# Reading the interface between a minibinder and a heme-binding protein

An arginine projects from a helix of the target, a heme-binding protein from Actinomycetota, into a cluster of acidic side chains on the binder. Beyond it lie a nonpolar patch, a loop bearing two prolines and a tryptophan, and a further pair of basic residues. The starting binder has 85 residues in three helices and meets this surface with the first two.

Target sequence: MTEQQVYERIDVKRGFEVRKYAPHVVAEVTMVGPFERAGNAGFGPLVSYISGRNRSGTKVAMTAPVIQEPLDEPMTYHVSFVMPANSTLDDLPAPGGNGVSLIEVPETLAAVSMYSGRWTEDNYNKHVARLIANIEDAGYTVVGKPRFARFDPPWKPSFIRRNEVVVPIA

Starting binder sequence: NPKEREREKKKKRVNRLLDEGDDLFYGFFELYMETDDMRFKRSKDRLFDVLQKAEKIYVRFLKGDDSEIDAIEEEVKRLIKELRQ

This is the structural model for those sequences.
């Protein structure tokens, strides 16, 4: 069973829930390419890191979700794995290369909408737009960039995949 | 335009091939994590090295640089065929 990112559910609204994500560490790479390829392309270096291609040669447990965050540069994304709960920079093996960085992320309040389907940019954009409208209708303020979170491997049928759009709010 | 259609066919074909490679890579990763069998680790590492190179060449191809796309497509096909045995 794959560990999932830790959060507290704060509220449930029409079309989304509000979550407080605990402080955590992510392993992150920067990928350039189409939205549909970026997650899979970033998956490789991250999987290699957690499976022992690091300076210590040690395994790190895989978690869910895999995170894909669009950057300001066109066709450019951060792709991240969330490190196991209570991991620290000192406890994790140092990255050995392949563009992997370990980043501390503070506690974050976010709106989250879950959806099924293919991992396409169009599908993601539709769900982002709907979520942002719902956030504003509920009286919250968008304070950060949307991100795509996927919980399933690419060979799982698309209609049963768990996908999330996550938007930082205040 | 025949040239644009041929390029678009190649883009889709290579993208599908990279997806196939990623699926195989993930399969070997899971087997290695489950069993600690070094044969699966070697297979996933070989596949990772080729796929990482292929991704860079594919991005260049999307930007108009066709110089390495055919060679990498053949390399990925050959490795997938070998590792599926």
């Amino acid at each position: 069973m794959t560990e999932q990112q830790v959060y507290e559910r704060i509220d449930v609204k029409r079309g989304f829930e509000v979550r407080k994500y605990a402080p955590h560490v992510v392993a992150e790479v920067t990928m350039v390419g189409p939205f549909e390829r970026a997650g899979n392309a970033g998956f490789g270096p991250l999987v290699s890191y957690i499976s022992g291609r690091n300076r210590s040669g040690t395994k790190v447990a895989m978690t869910a979700p895999v995170i894909q965050e669009p950057l300001d540069e066109p066709m450019t994304y951060h792709v991240s794995f969330v490190m196991p709960a209570n991991s620290t920079l000192d406890d994790l093996p140092a990255p050995g290369g392949n563009g992997v960085s370990l980043i501390e992320v503070p506690e974050t309040l976010a709106a989250v909408s879950m959806y099924s389907g293919r991992w396409t940019e169009d599908n993601y954009n539709k769900h982002v737009a709907r979520l942002i409208a719902n956030i504003e209708d509920a009286g919250y303020t968008v304070v950060g960039k949307p991100r795509f979170a996927r919980f399933d491997p690419p060979w799982k049928p698309s209609f049963i995949r768990r996908n999330e759009v996550v938007v930082p709010i205040a | 335009n025949p040239k644009e259609r041929e390029r678009e066919k190649k883009k889709k074909r290579v993208n599908r091939l990279l997806d196939e490679g990623d699926d195989l890579f993930y399969g070997f990763f899971e087997l290695y994590m489950e069993t600690d069998d070094m044969r699966f680790k070697r297979s996933k590492d070989r596949l990772f090295d080729v796929l990482q190179k292929a991704e860079k060449i594919y991005v260049r191809f999307l930007k108009g640089d066709d110089s390495e796309i055919d060679a990498i497509e053949e390399e990925v096909k050959r490795l997938i065929k070998e590792l599926r045995q």

Both the structures and the effects of the edits are computed predictions, not measurements. Each design is made from the best one so far, the incumbent, and its edits carry forward only if it takes the incumbent's place.

## The middle of helix 1

Carrying p.Tyr26Asp and p.Asp45Val, the binder is predicted to hold the target far more weakly than the starting design does. Binder Tyr26 originally rests against target Phe43, Pro153 and Trp155, while binder Asp45 only grazes target Arg53. The variant cannot be placed reliably on the target, so its contacts are unknown. Trading an aromatic ring for a charge in a nonpolar patch is a plausible cause, although either edit could contribute. Both are dropped.

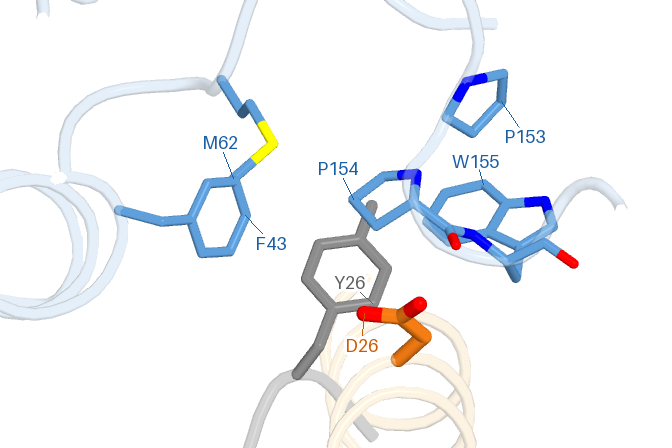
The site of p.Tyr26Asp, with the old side chain in gray, the new one in orange, and target Phe43, Met62, Pro153, Pro154 and Trp155 in blue. These views use one predicted model apiece and draw its polar contacts as dashes; some don't hold up in repeat predictions, and the text doesn't count them.

Consider p.Asp22Glu. Predicted affinity is about the same as the incumbent's. Binder Asp22 forms a salt bridge with target Arg37 and lies against target Asn40, whereas the longer glutamate finds no stable partner. Binder Leu18 and Asp19 also lose hold of the arginine, but binder Asn15 now hydrogen-bonds to it, and binder Tyr26 and Phe29 gain nonpolar contacts. These shifts may cancel out, and the starting design stays.

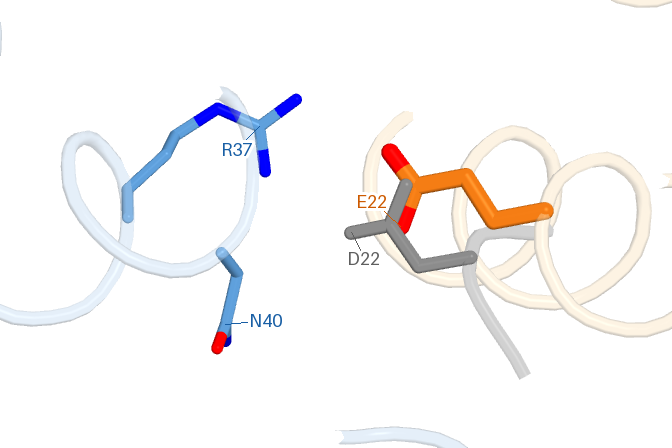
The p.Asp22Glu edit beside target Arg37 and Asn40.

The prediction for p.Phe25Leu places it far above the incumbent. The binder's phenylalanine lies across target Phe43, Gly44 and Val47, while leucine only brushes the glycine. Elsewhere, binder Asn15 leaves target Arg37, but binder Asp19 gains a hydrogen bond to target Asn40, and binder Lys44 and Asp45 settle against target Ser51 and Arg53, respectively. A smaller side chain may let both helices seat better, even though it touches less itself. This design becomes the incumbent.

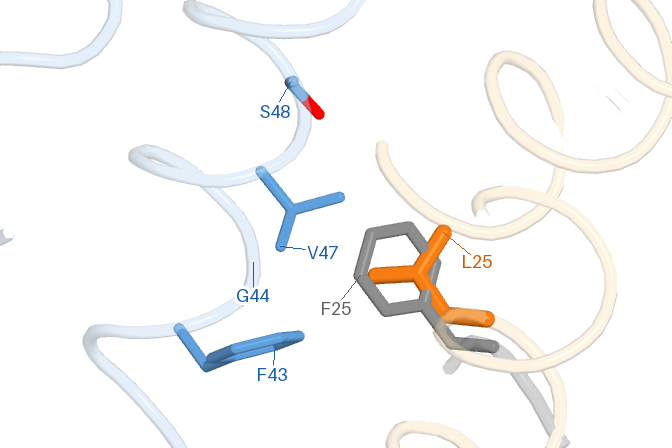
The p.Phe25Leu edit with target Phe43, Gly44, Val47 and Ser48.

## Around target Arg37 and the back of helix 1

With p.Asp19Met, the binder forms a weaker predicted interaction than the incumbent. Binder Asp19 offers a salt bridge to target Arg37 and a hydrogen bond to target Asn40, and uncharged methionine merely skims both. Binder Tyr58 gains contact with the arginine, while binder Val59 loses target Val32. The missing polar bonds probably explain the decline, and the aspartate stays.

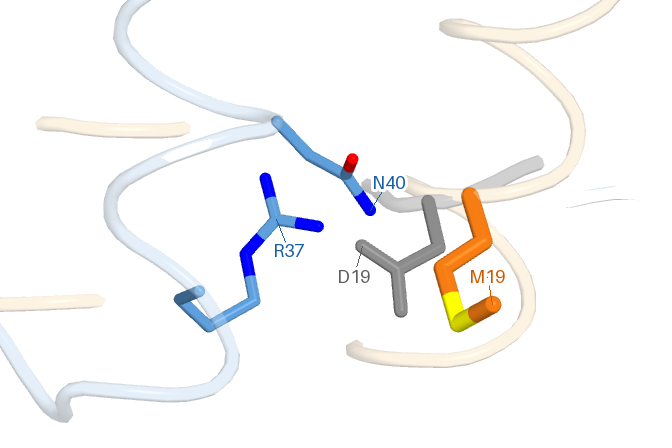
The p.Asp19Met edit near target Arg37 and Asn40.

Consider p.Gly27Arg. Relative to the incumbent, computed affinity is lowered. Neither residue at binder position 27 has a lasting contact with the target, so the contacts do not explain this result. Glycine is retained.

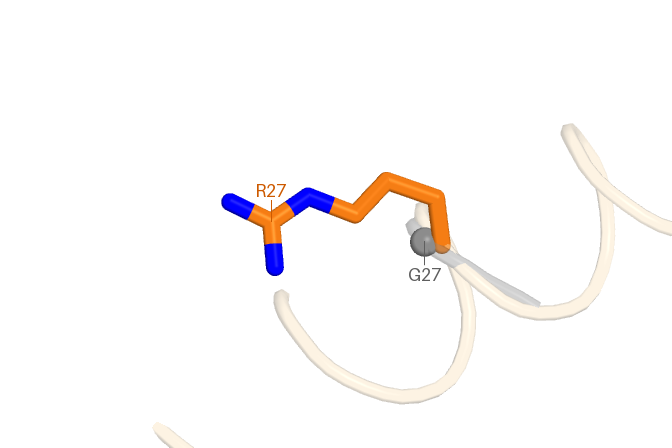
The p.Gly27Arg edit, with no target residue close enough to draw.

Pairing p.Gly27Arg with p.Lys63Arg puts the design below the incumbent in the predictions. Binder position 27 still has no steady partner, and either basic residue at position 63 only grazes target Val32. Since p.Gly27Arg is unfavorable alone, the simplest reading is that the second edit fails to rescue it. Neither is kept.

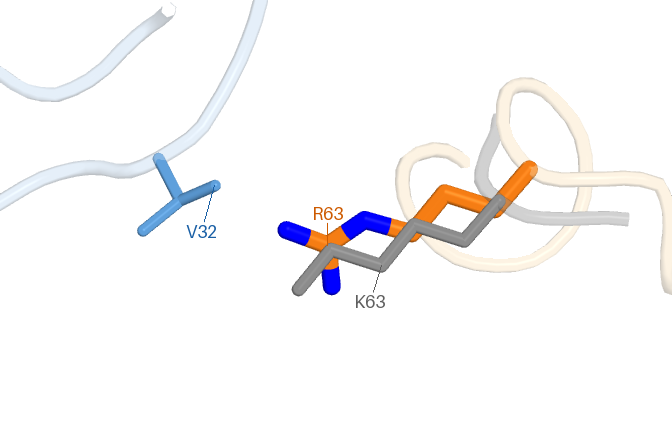
The p.Lys63Arg edit beside target Val32.

Carrying p.Asp22Glu, now alongside its Leu25, the binder is expected to bind far more weakly than the incumbent. The glutamate preserves the salt bridge to target Arg37 and adds contact with target Asn40. Binder Asp23 and Tyr58 also reach target Trp155 and Arg37, respectively. These gains do not readily explain the loss, though pressing a carboxylate against tryptophan might be costly. The edit is discarded, having shown that one substitution can fare differently in different backgrounds.

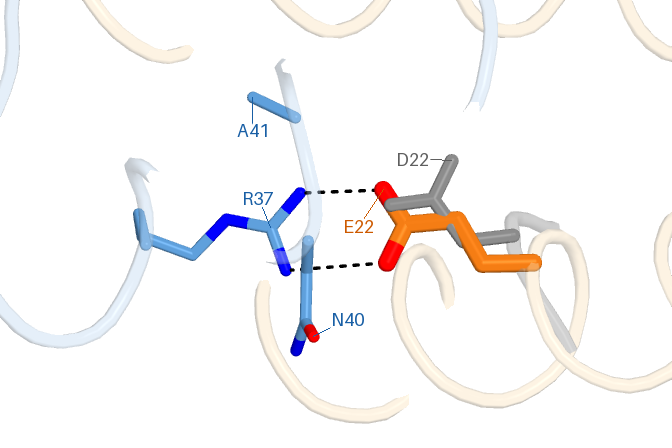
The p.Asp22Glu edit with target Arg37, Asn40 and Ala41.

## The target's tryptophan loop and the binder's helix 2

Take p.Asp23Trp together with p.Asp45Trp. Modelled affinity falls below the incumbent's. Binder Trp23 leans on target Pro154, which the aspartate hardly reaches, and binder Trp45 spreads over target Ser48, Ser51 and Arg53. However, the salt bridge from binder Asp45 to that arginine disappears, and binder Lys44 no longer nestles against target Ser51. The added bulk may not repay the lost charge pair, and both edits are dropped.

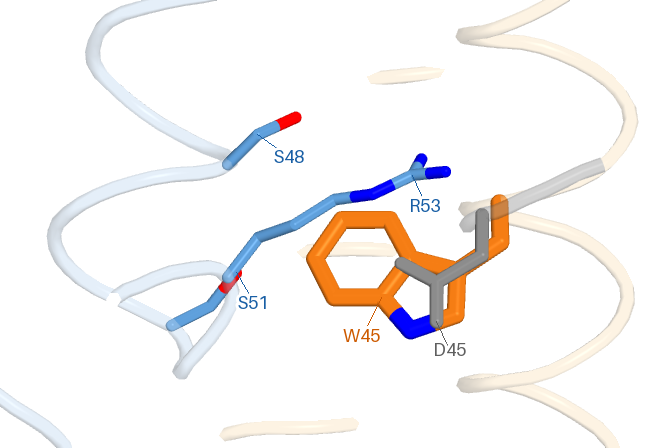
The p.Asp45Trp edit with target Ser48, Ser51 and Arg53.

Modelling of p.Tyr26Val with p.Lys44Trp ranks the design far below the incumbent. Beforehand, binder Tyr26 sits against target Phe43 and Pro154, and binder Lys44 hydrogen-bonds to target Ser51. Afterward there is no trustworthy arrangement of the complex to inspect. Valine lacks the ring's reach and tryptophan lacks lysine's flexible, charged tip, so either could be responsible. The incumbent stands.

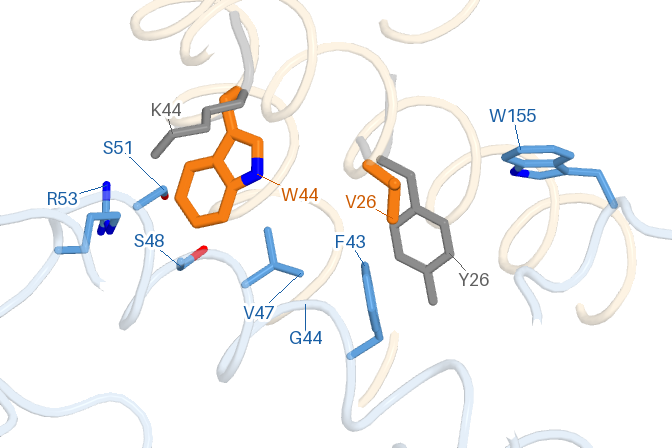
The p.Tyr26Val and p.Lys44Trp variant laid onto the earlier design's pose, with target Phe43, Gly44, Val47, Ser48, Ser51, Arg53 and Trp155.

Carrying p.Leu18Gln and p.Tyr26Trp, the binder makes a much weaker predicted interaction than the incumbent. Binder Gln18 lies against target Arg37, as leucine does. Binder Trp26 keeps the tyrosine's contacts with target Phe43 and Pro154 and adds target Met62, Pro153 and Trp155, while binder Asp19 loses its hydrogen bond to target Asn40. The larger ring may shift the helix, but the more polar glutamine could also matter. Neither edit survives.

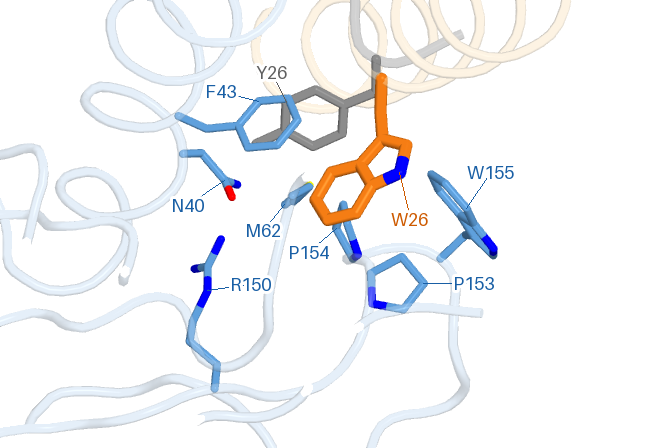
The p.Tyr26Trp edit among target Asn40, Phe43, Met62, Arg150, Pro153, Pro154 and Trp155.

Consider p.Phe48Ala with p.Glu82Ile. Relative to the incumbent, predicted affinity is raised. Binder Phe48 covers target Gly44, Pro45, Ser48, Arg53 and Asn98, whereas alanine just reaches the serine. Target Asn40 gains contact with binder Asp22 and loses its hydrogen bond to binder Asp19. Removing a large ring from a partly polar surface may ease the fit. Binder position 82, on helix 3, has no steady target contact in either form, but an effect through the fold cannot be excluded. Both edits enter the new incumbent.

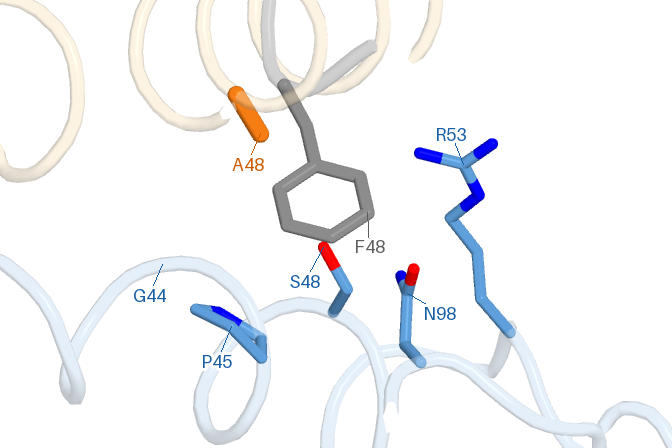
The p.Phe48Ala edit with target Gly44, Pro45, Ser48, Arg53 and Asn98.

## The basic ends of the site, target Lys59 and Arg37

The computation places p.Asp36Gln with p.Gln52Thr far below the incumbent. Binder Asp36, in the loop after helix 1, forms a salt bridge with target Lys59, which glutamine replaces with a hydrogen bond. Binder position 52 goes from brushing target Pro45 and Asn98 to brushing only the proline. The lost charge pair looks the likelier cause, though it is not tested alone. Both edits are set aside.

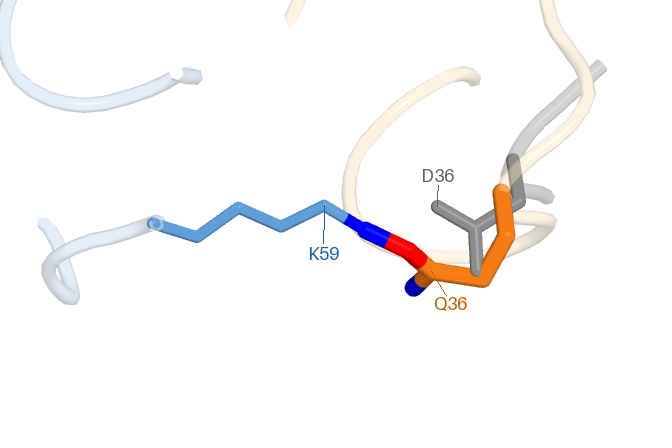
The p.Asp36Gln edit beside target Lys59.

With p.Leu18Met, the binder's predicted hold on the target roughly matches the incumbent's. Both side chains lie along target Arg37, and binder Tyr26 picks up target Pro153. Two nonpolar residues of similar size seem to serve equally well against the arginine. Leucine remains.

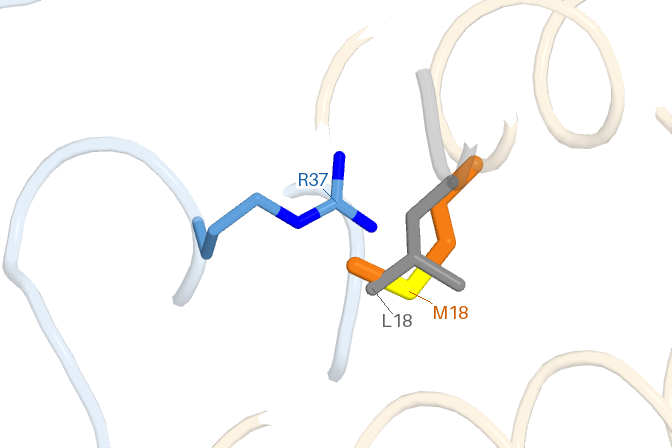
The p.Leu18Met edit beside target Arg37.

Now take p.Leu25Val and p.Tyr58Arg. Expected affinity drops far below the incumbent's. Binder Leu25 and Tyr58 make only glancing contact with target Gly44 and Arg37, respectively, and the variant has no dependable placement. Valine is less comfortable in a helix than leucine, and a new arginine could repel target Arg37, but these possibilities cannot be separated. Neither edit is adopted.

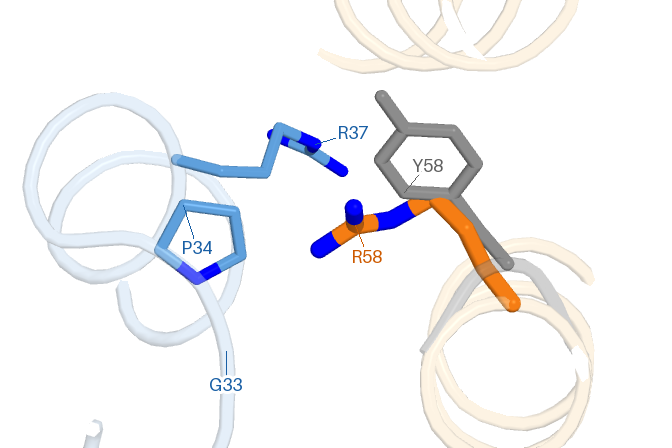
The p.Tyr58Arg edit with target Gly33, Pro34 and Arg37.

The prediction for p.Glu30Gln with p.Asp36Lys falls far short of the incumbent. Binder Gln30 grazes target Trp155, where glutamate has no regular contact. Binder Lys36 replaces the salt bridge to target Lys59 with a faint approach between like charges, and the bridge from binder Asp45 to target Arg53 also goes. The result again suggests that position 36 needs its negative charge, and the incumbent is unchanged.

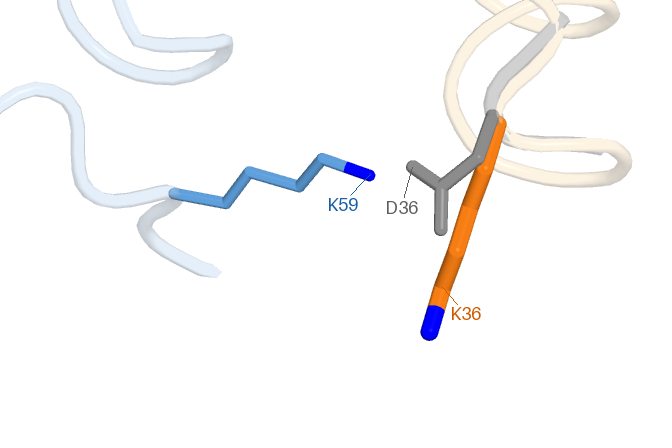
The p.Asp36Lys edit beside target Lys59.

## The aromatic patch at target Phe43 and Trp155

Carrying p.Tyr26Thr and p.Gln52Tyr, the binder forms a weaker modelled interaction than the incumbent. Binder Tyr26 rests on target Phe43 and Trp155, while threonine scarcely reaches the phenylalanine. Binder Tyr52 lies against target Met31 and Pro45, a fuller contact than glutamine makes. New hydrogen bonds reach target Arg37 and Lys59, although binder Asp22 leaves target Asn40. The gains may partly offset the missing ring at position 26, but neither edit is kept.

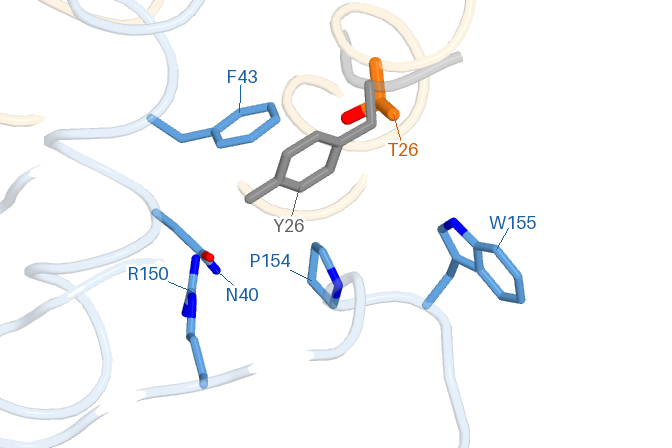
The p.Tyr26Thr edit with target Asn40, Phe43, Arg150, Pro154 and Trp155.

Consider p.Asp22Glu with p.Asp23Ile. Predicted affinity rises above the incumbent's. Binder position 22 gives up its salt bridge to target Arg37 and lies along target Asn40 and Phe43. Binder Ile23 settles on target Trp155, which the aspartate only skims. Binder Asn15 and Asp19 gain hydrogen bonds to target Arg37 and Asn40, respectively, and binder Leu25 meets target Phe43. A nonpolar neighbor for the tryptophan may be what lets the glutamate fit here, but p.Asp23Ile is never tried alone and the background has changed. The credit belongs to the pair, and both carry forward.

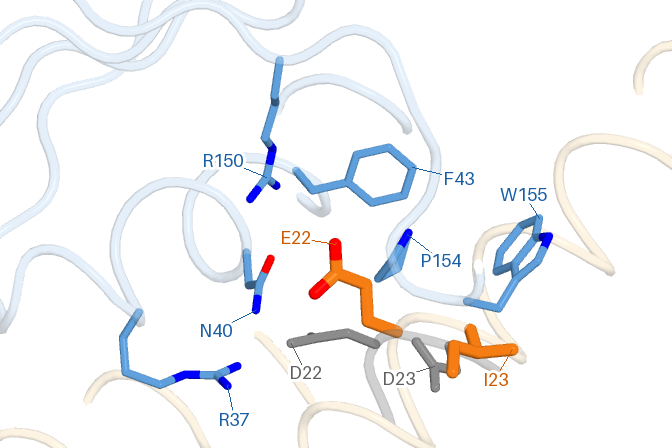
The p.Asp22Glu and p.Asp23Ile edits with target Asn40, Arg37, Phe43, Arg150, Pro154 and Trp155.

## The whole interface

That design is the best overall, and is predicted to bind far better than the start. It carries p.Asp22Glu, p.Asp23Ile, p.Phe25Leu, p.Phe48Ala and p.Glu82Ile.

Final binder sequence: NPKEREREKKKKRVNRLLDEGEILLYGFFELYMETDDMRFKRSKDRLADVLQKAEKIYVRFLKGDDSEIDAIEEEVKRLIKILRQ

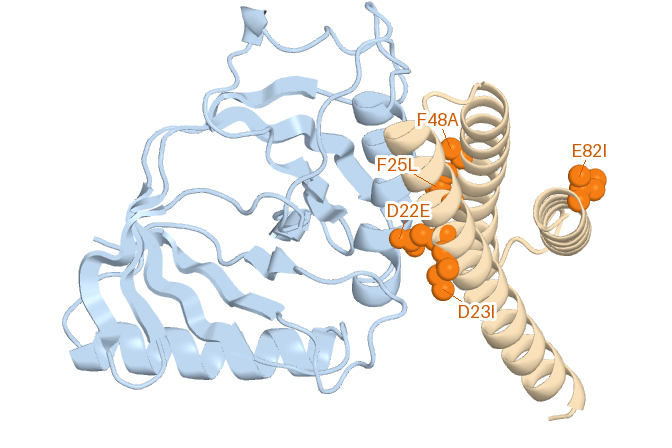
The final complex, with the target in pale blue, the binder in pale orange and the side chains that differ from the start as orange spheres.

The predictions favor a nonpolar center bordered by acidic residues. In the confidently modelled final interface, binder Tyr26 sits against target Phe43, Met62 and Trp155. Every design replacing it fares worse, although each also carries a second edit. Binder Phe29, never edited, covers target Val47, Ile50, Ser51 and Met62. Around these rings, the favored binder has leucine at 25 and either leucine or methionine at 18. Its Ala48 is supported only together with Ile82, and its Glu22 only together with Ile23.

At the borders, the favored pattern answers the target's positive charges. Binder Asp19 and Glu55 pair with target Arg37, binder Asp45 and Asp49 with target Arg53, and binder Asp36 with target Lys59, though only Asp19 is tested by a lone edit. The predictions argue against removing these acids, placing positive charges opposite the target's basic residues, or putting arginine at binder position 27. They also discourage adding bulk simply to touch more surface, since every design that introduces a tryptophan falls behind, while both that trim a phenylalanine move ahead.